# Reading an antibody interface on integration host factor subunit beta

A tyrosine on a helix of integration host factor subunit beta, from Treponema denticola, sits amid the site that this antibody Fv faces. Around it lie aliphatic and charged side chains and a loop containing proline and glutamine. All structures and binding changes here are computed rather than measured, with each variant judged by how a model rates its predicted interface.

Target sequence: MKKKRSKIDIIDSVYRNNPQYQLKHINAISNLFLDELSVLLQQGIPVEIRGLGSFDFAVLHGRKNARNPKTGETVLTADRCKVRFKPGRELKEALHKIDTQELIES

Starting antibody: VH: EVQLQESGPSLVKPSQTLSLTCSVTGDSVSSDVWSWIRKFPGNKLEYMGYIFLSGSTYYHPSLKSRISITRDTSKNQYYLQLNSVTTEDTATYYCARIDDGYWGQGTSVTVSS VL: DIVLTQSPATLSVTPGDSVSLSCRASQSINNYLHWYQQKSHESPRLLIKYASTRESGIPSRFSGSGSGTDFTLSINSVETEDFGMYFCQQNYNMPYTFGGGTKLEIK

Here is the predicted structure of the unmutated complex.
């Protein structure tokens, strides 16, 4: 089973591979980058990051035929928005090489 | 002002485990990266590894099978453990926040039967 | 690992002399080279970072120069408190490495 990595683990990898930069600067810039990305996504703006993939949006449709169990009346639940990540070509090619048996068993 | 102080035994027998403590004042062990370095007789310095903000570690490849760096954030301390020592591990050991040039005073450890 | 070679191993001088200490890297490390002083029974003291930037509180008689593979620490008019060991250290790649040191001693 592969352990989930967090933002701080990614920052550790950046520092480890680029120790010439001060940790405090790596940490600050990484957080600023992610904050700006989050702001764009909160505004519904699609984002493409070449070499990684893109973020866009899908609509989750509400139910029109749901019933109130007390009254029997039809109620409407609102549409919702979700963000989707689509791997870019390079990432897709790398994913074809992953041992799927290891993912399932872990 | 950040200060670091090493403590631990000055004599360890071969095949035993060397355990050292670094006590930190003036900043949190969970807010920066903290290192262990040793100086051999003859003045050769070796970077041993670090513990990161998350508790993740980096170890020098030559030590990876024997070294462990851990911390206790409630005591504001971090630790070096070096297993299966030999006389070649005789050195002065330093804890450091190396990016800022902050070093402890060092502690001399002799490995001898 | 990046090897740092310091020369000379020992430098014997009279106070007031000016000296240069050499550090050579086994590959280009741009300016990611730092200089430390260590006196007997003391912790290392950072003098110069990034080849040429003097740390706060370090006397102006200390200066650093060089880039790539060849680096120099200069001490203009050595004072009696300057005697001790001098090390270079690189942070271009992990693991960090140190030079073998230059001992500055009184003649």
């Amino acid at each position: 089973m592969k352990k989930k990595r967090s933002k701080i683990d990614i920052i550790d990898s950046v520092y480890r591979n680029n120790p010439q930069y001060q940790l405090k600067h790596i940490n600050a810039i990484s957080n600023l980058f992610l904050d700006e990305l989050s702001v764009l996504l909160q505004q519904g703006i699609p984002v493409e990051i070449r070499g990684l993939g893109s973020f866009d949006f899908a609509v989750l449709h509400g139910r029109k035929n749901a019933r109130n169990p007390k009254t029997g009346e039809t109620v409407l639940t609102a549409d919702r928005c979700k963000v989707r990540f689509k791997p870019g070509r390079e990432l897709k090619e790398a994913l074809h090489k992953i041992d799927t048996q290891e993912l399932i068993e872990s | 002002e950040v200060q670091l102080q090493e403590s631990g035994p000055s004599l360890v027998k071969p095949s035993q485990t060397l355990s050292l403590t670094c006590s930190v004042t003036g900043d949190s062990v969970s807010s920066d990266v903290w290192s262990w370095i040793r100086k051999f007789p003859g003045n050769k310095l070796e970077y041993m590894g670090y513990i990161f903000l998350s508790g993740s570690t980096y170890y020098h490849p030559s030590l990876k099978s024997r070294i462990s760096i851990t911390r206790d954030t409630s005591k504001n301390q971090y630790y070096l453990q070096l297993n299966s020592v030999t006389t070649e591990d005789t050195a002065t050991y330093y804890c450091a926040r190396i990016d800022d040039g902050y070093w402890g005073q060092g502690t001399s450890v002799t490995v001898s039967s | 690992d990046i090897v740092l070679t310091q020369s000379p191993a020992t430098l014997s001088v009279t106070p007031g002399d000016s000296v240069s200490l050499s550090c050579r890297a086994s590959q280009s490390i741009n300016n990611y080279l730092h200089w430390y002083q260590q006196k007997s029974h003391e912790s290392p003291r950072l003098l110069i970072k990034y080849a040429s930037t003097r740390e706060s509180g370090i006397p102006s008689r200390f200066s650093g120069s060089g880039s790539g593979t060849d680096f120099t620490l200069s001490i203009n008019s050595v004072e009696t408190e300057d005697f001790g060991m001098y090390f270079c250290q690189q942070n271009y790649n992990m693991p960090y490495t140190f030079g073998g040191g230059t001992k500055l001693e009184i003649k």

Residues are numbered sequentially along each chain, without a standard antibody scheme. At the start, heavy-chain CDR-H2 covers target I8, I11, D12, Y15, R16 and L23, while the light chain meets the loop at target P19 and Q20. Heavy-chain D99 and light-chain Y96 both hydrogen-bond to target Y15.

Each round edits the parent sequence, meaning the best design so far, and is compared with it.

## Round 1: heavy-chain Y58→K

With heavy-chain Y58→K in CDR-H2, predicted binding is much weaker. The tyrosine rests against target R16, whereas the lysine variant cannot be placed reliably on the target. An aromatic face suits an arginine, so replacing it with another positive charge plausibly turns attraction into repulsion. The edit is dropped.

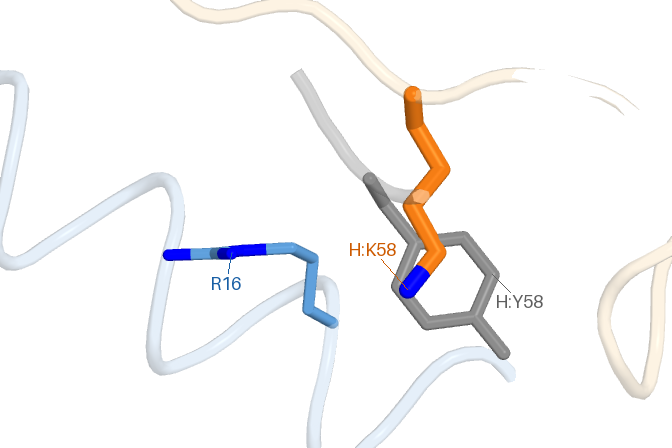
Heavy-chain Y58→K near target R16, with the old side chain in gray, the new one in orange and the target in blue. Only one of the repeated predictions is pictured each time, with dashes for its possible hydrogen bonds; the text follows the consensus of the predictions, so the two can differ.

## Round 2: heavy-chain Y58→W

Heavy-chain Y58→W leaves predicted binding essentially unchanged. Tryptophan lies against target R16 just as tyrosine does. Together with the lysine result, this suggests that an aromatic surface is useful here but a larger one adds little. The parent sequence keeps Y58.

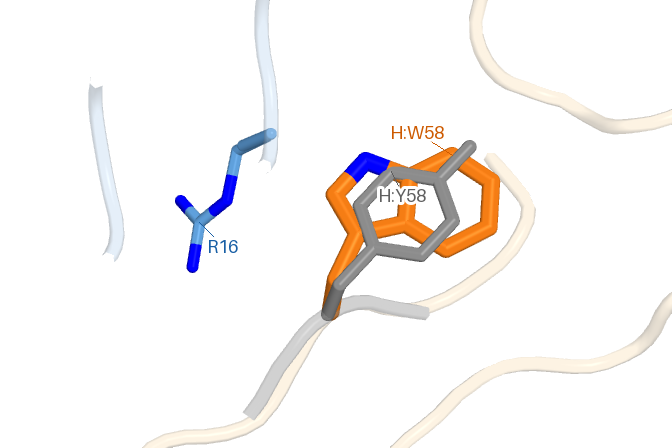
Heavy-chain Y58→W beside target R16.

## Round 3: heavy-chain I98→L, light-chain Y32→N and Y92→N

Heavy-chain I98→L, combined with light-chain Y32→N and Y92→N, is predicted to stabilize the complex. Neither residue at heavy-chain 98, in CDR-H3, makes a lasting target contact. Light-chain 32, in CDR-L1, still rests on target Q20, and light-chain 92, in CDR-L3, still only grazes target P19 and Q20.

The change appears at heavy-chain D99, which now lies against target Q22, hydrogen-bonds to it through its own backbone, and bonds to the backbone of target L23. CDR-H3 may be seated better, but no single edit can be credited. All three enter the parent sequence.

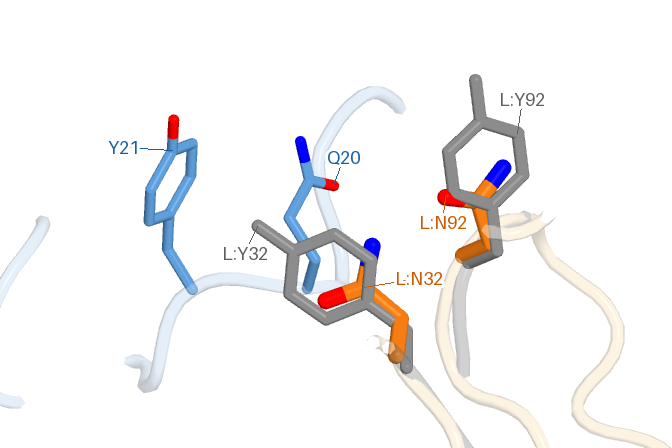
Light-chain Y32→N and Y92→N with target Q20 and Y21.

## Round 4: light-chain N93→K

Predicted binding holds steady after light-chain N93→K. Both side chains merely brush target P19, so this CDR-L3 position is probably peripheral enough to accept a charge without using it. N93 stays.

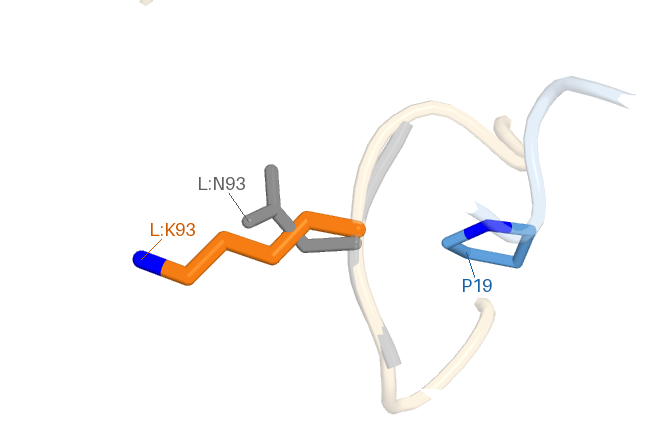
Light-chain N93→K near target P19.

## Round 5: heavy-chain F52→V

Heavy-chain F52→V makes predicted binding stronger. The CDR-H2 phenylalanine spreads across target I8, I11, D12, Y15 and L23, while valine reaches only D12 and L23. Heavy-chain Y50 also loses its hydrogen bond to target D12.

In exchange, neighboring heavy-chain L53 gains a backbone hydrogen bond to target D12 and settles against target D12 and N27. The smaller side chain seems to let the loop fit the helix more closely, so a residue that touches more is not necessarily the better choice. V52 is carried forward.

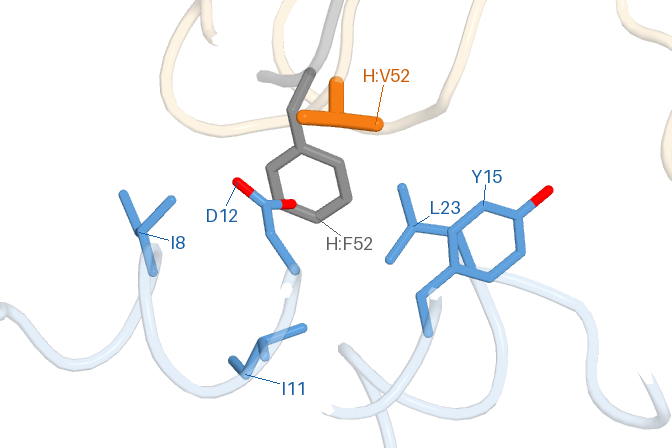
Heavy-chain F52→V with target I8, I11, D12, Y15 and L23.

## Round 6: heavy-chain D99→G

Heavy-chain D99→G is predicted to destabilize the complex greatly. The CDR-H3 aspartate lies against target Y15 and Q22 and hydrogen-bonds to both, as well as to the backbone of target L23. Glycine retains only a glancing contact with Q22.

Target K24 also changes partners, losing its salt bridge to heavy-chain D100 while forming one with heavy-chain D27 and touching heavy-chain D32. These gains evidently cannot replace the aspartate's network, and D99 remains.

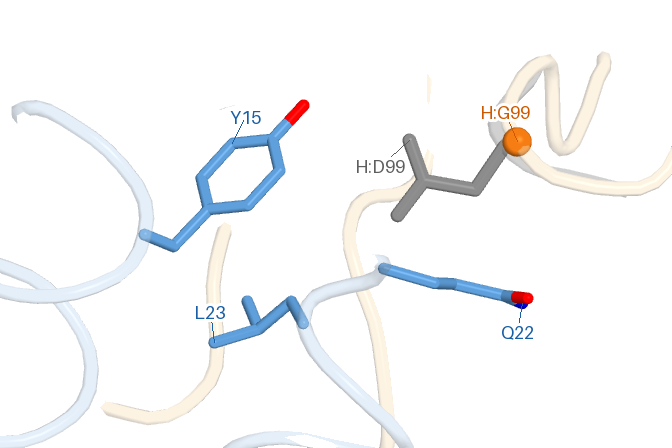
Heavy-chain D99→G with target Y15, Q22 and L23.

## Round 7: heavy-chain D100→Y

Predicted binding is far weaker with heavy-chain D100→Y. The CDR-H3 aspartate forms a salt bridge with target K24, and the tyrosine variant yields no dependable arrangement of the complex. Losing the charge pair is a likely cause, though the ring's bulk may contribute. The edit is discarded.

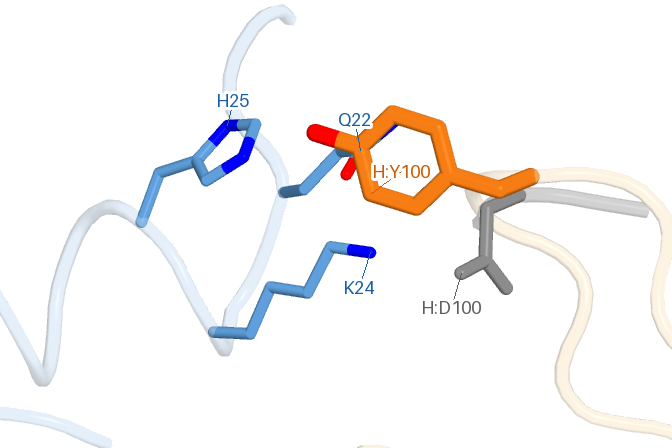
Heavy-chain D100→Y, laid onto the earlier design's pose, with target Q22, K24 and H25.

## Round 8: heavy-chain D99→Q

Heavy-chain D99→Q weakens predicted binding. Glutamine still rests on target Q22, but it hydrogen-bonds to the backbone of target P19 in place of the aspartate's bonds to Y15, Q22 and L23. Heavy-chain D100 picks up a bond to target Q22.

A polar side chain apparently salvages more than glycine does, yet neither substitute reproduces the reach and bonding of a short carboxylate. The parent sequence keeps D99.

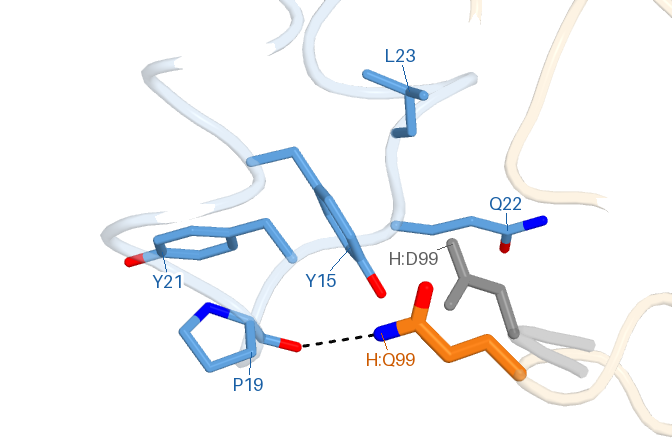
Heavy-chain D99→Q with target Y15, P19, Y21, Q22 and L23.

## Round 9: heavy-chain S54→M

After heavy-chain S54→M, predicted binding is much weaker. This CDR-H2 serine touches target I8 and hydrogen-bonds to target D12 through both its hydroxyl and its backbone. Methionine keeps only the I8 contact, and heavy-chain L53 loses its hold on target D12 and N27. A long side chain without a hydroxyl probably unseats the loop. S54 stays.

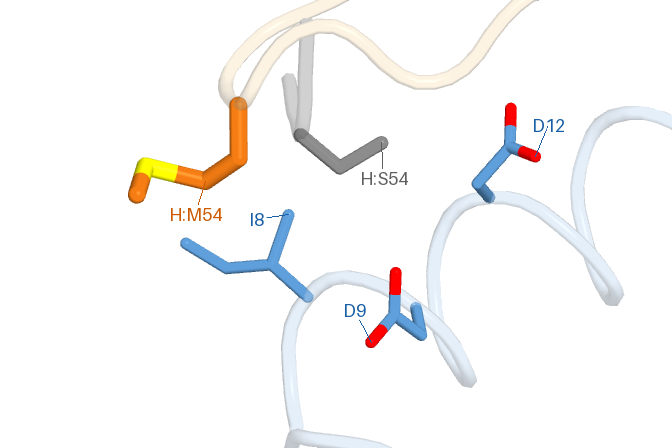
Heavy-chain S54→M with target I8, D9 and D12.

## Round 10: heavy-chain D32→G

Heavy-chain D32→G is predicted to destabilize the complex severely. The CDR-H1 aspartate only skims target L23 and K24, and glycine skims L23 alone, so the direct contacts do not explain the size of the loss.

Elsewhere, heavy-chain D99 lets go of target Y15, and heavy-chain L53 no longer lies against target D12. The aspartate may support the neighboring loops or supply useful negative charge near target K24. It is retained.

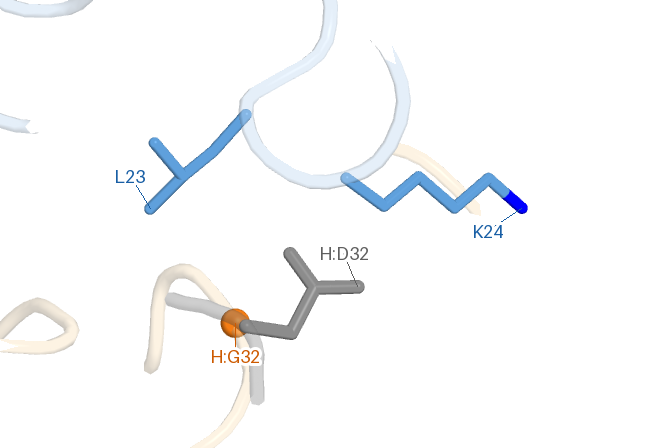
Heavy-chain D32→G near target L23 and K24.

## Round 11: heavy-chain S54→Y

Heavy-chain S54→Y leaves predicted binding far weaker. Tyrosine keeps the contact with target I8 and hydrogen-bonds to target N27, but the serine's bonds to target D12 disappear. Heavy-chain V52 and L53 lose D12 too.

New contacts from light-chain N91 to target Q20 and light-chain Y96 to the backbone of target P19 do not compensate. As with methionine, a large residue seems to keep CDR-H2 from engaging the aspartate, even when it carries a hydroxyl. The edit is set aside.

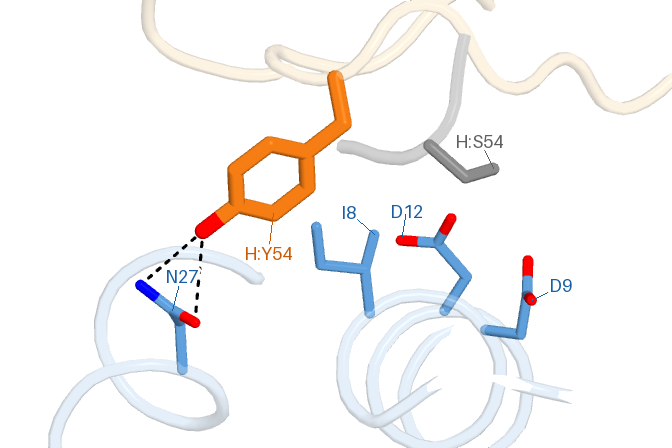
Heavy-chain S54→Y with target I8, D9, D12 and N27.

## Round 12: heavy-chain L53→F and R97→P, light-chain N92→F

Together, heavy-chain L53→F and R97→P and light-chain N92→F make predicted binding much weaker. In the parent sequence, heavy-chain L53 nestles among target I11, D12, L23 and N27, heavy-chain R97 sits near the similarly charged target K24, and light-chain N92 grazes target P19.

The model finds no trustworthy placement for the variant. A ring could crowd the helix, or proline could distort CDR-H3, but the effects cannot be separated. None of the edits is kept.

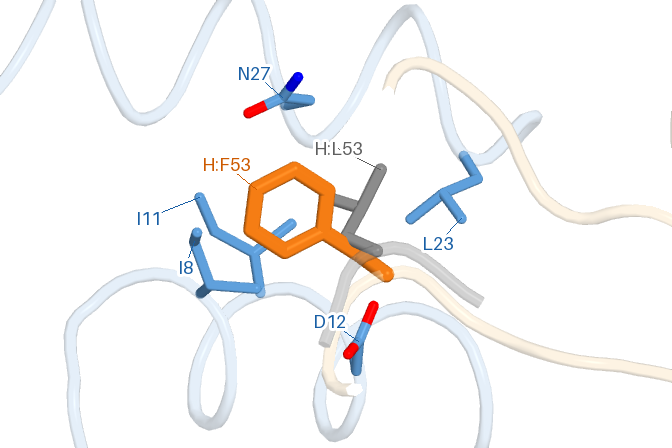
Heavy-chain L53→F, laid onto the earlier design's pose, with target I8, I11, D12, L23 and N27.

## Round 13: light-chain N32→I

Light-chain N32→I makes no real difference to predicted binding. Asparagine here rests on target P19, and isoleucine covers both P19 and Q20, but light-chain N91 loses its hydrogen bond to the P19 backbone. The added nonpolar contact and the lost bond may cancel. N32 remains.

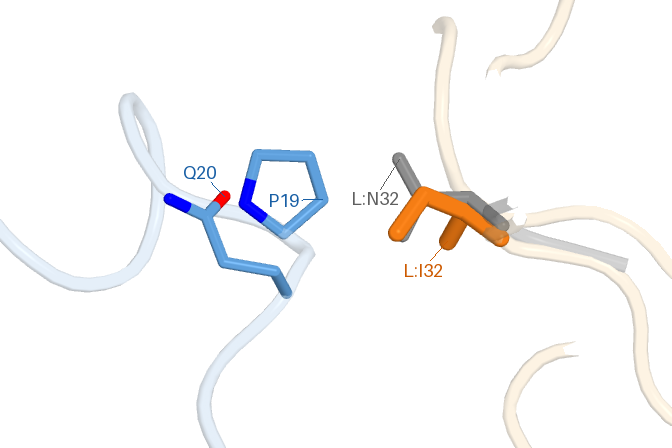
Light-chain N32→I beside target P19 and Q20.

## Round 14: light-chain Y96→F

Predicted binding is stronger with light-chain Y96→F. This CDR-L3 tyrosine hydrogen-bonds to target Y15 in the starting design, but in the current parent sequence it only brushes that residue. Phenylalanine sits against target P19 instead. Shedding a hydroxyl that no longer bonds to the target plausibly lets the ring meet the proline's nonpolar surface. F96 joins the parent sequence.

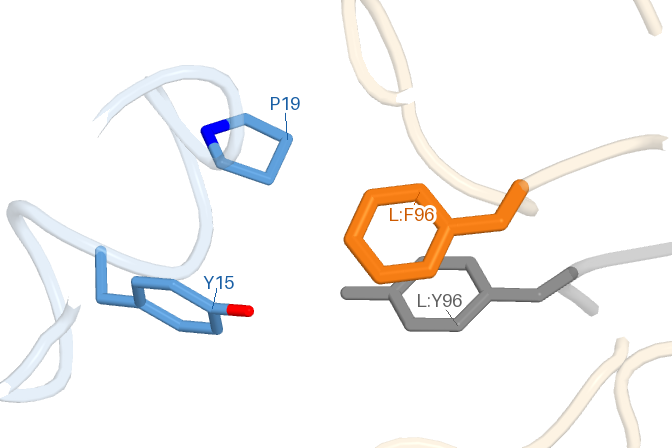
Light-chain Y96→F with target Y15 and P19.

## Round 15: heavy-chain L53→K

Heavy-chain L53→K is predicted to destabilize the complex markedly. Leucine lies against target D12, L23 and N27 and bonds to D12 through its backbone, whereas lysine touches only target I8. Heavy-chain D99 also loses target Y15, and moving heavy-chain R97 away from the like charge of target K24 does not make up for it.

Although target D12 is acidic, lysine forms no salt bridge with it. Nonpolar fit appears to matter more here, and L53 stays.

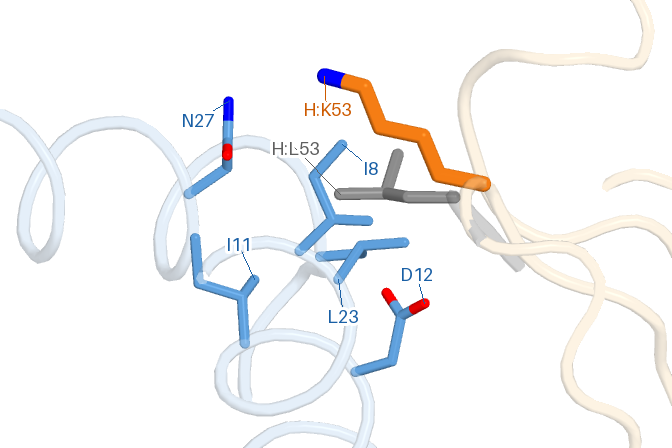
Heavy-chain L53→K with target I8, I11, D12, L23 and N27.

## Round 16: light-chain N91→K

With light-chain N91→K, predicted binding is about the same. Both residues hydrogen-bond to the backbone of target P19 and pair their own backbone with that of target Q20. Preserving these bonds probably explains why this CDR-L3 position tolerates the swap. N91 is kept.

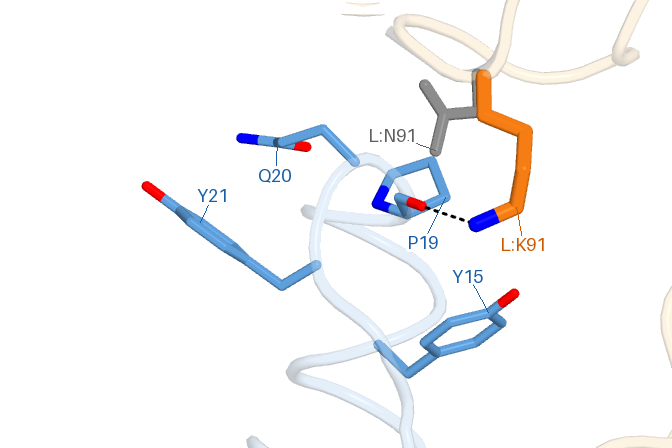
Light-chain N91→K with target Y15, P19, Q20 and Y21.

## Round 17: heavy-chain L53→T

Heavy-chain L53→T gives weaker predicted binding. Threonine only skims target I8, D12 and L23, losing the leucine's close fit and backbone hydrogen bond. As with lysine, heavy-chain D99 releases target Y15 and heavy-chain R97 leaves the vicinity of target K24. Neither a short polar side chain nor a long charged one seems to fill this space as leucine does, so the edit is dropped.

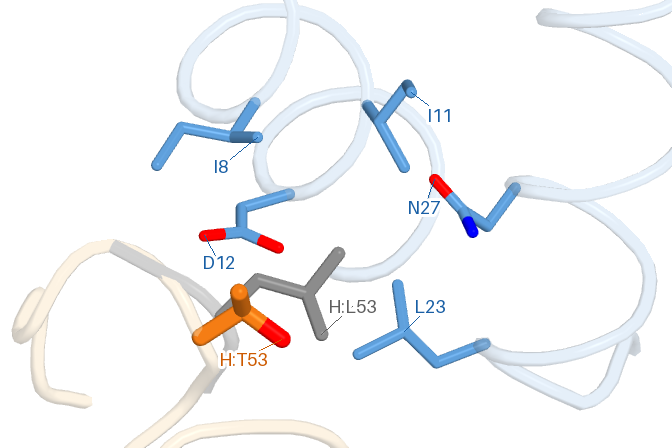
Heavy-chain L53→T with target I8, I11, D12, L23 and N27.

## The resulting design

The best design is the parent sequence established in round 14, carrying heavy-chain F52→V and I98→L and light-chain Y32→N, Y92→N and Y96→F. Its predicted binding is far stronger than that of the starting antibody, and its interface is modelled with confidence.

Final antibody: VH: EVQLQESGPSLVKPSQTLSLTCSVTGDSVSSDVWSWIRKFPGNKLEYMGYIVLSGSTYYHPSLKSRISITRDTSKNQYYLQLNSVTTEDTATYYCARLDDGYWGQGTSVTVSS VL: DIVLTQSPATLSVTPGDSVSLSCRASQSINNNLHWYQQKSHESPRLLIKYASTRESGIPSRFSGSGSGTDFTLSINSVETEDFGMYFCQQNNNMPFTFGGGTKLEIK

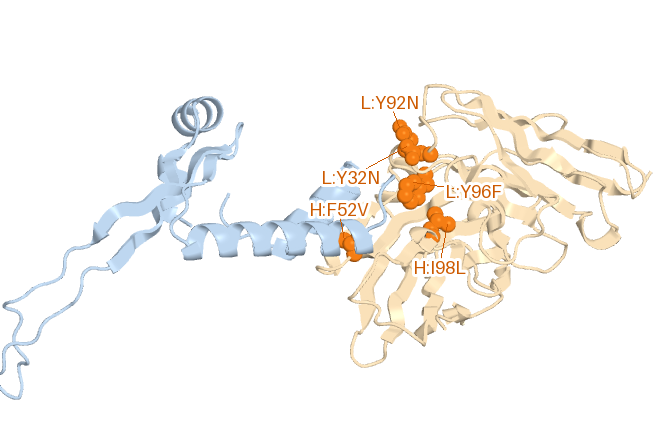
The whole final complex, with the target in pale blue, the antibody in pale orange and the side chains that differ from the start as orange spheres.

## What this target wants from a binder

Around target D12, the predictions favor a compact CDR-H2: valine at heavy-chain 52, leucine at 53 against target L23 and N27, and serine at 54. The backbones of L53 and S54 join the serine hydroxyl in bonding to D12. Bulk at 54, lysine or threonine at 53, and lysine in place of an aromatic at 58 are all disfavored.

Around target Y15 and K24, the predictions favor heavy-chain aspartates. D99 links target Y15, Q22 and L23, while D32 and D100 both form salt bridges with K24 in the final model. Every replacement tried at these positions weakens predicted binding. Heavy-chain V33 and Y50 add nonpolar cover for Y15.

At the target's P19 and Q20 loop, the predictions favor a nonpolar partner for the proline, supplied by light-chain F96 alongside M94, with light-chain N91 and Y50 bonding to the loop's backbone. Light-chain 32, 91 and 93 accept the single substitutions tried without benefit. Across the site, the modelled preference is for side chains that preserve their neighbors' hydrogen bonds and charge pairs, even when that means a smaller residue.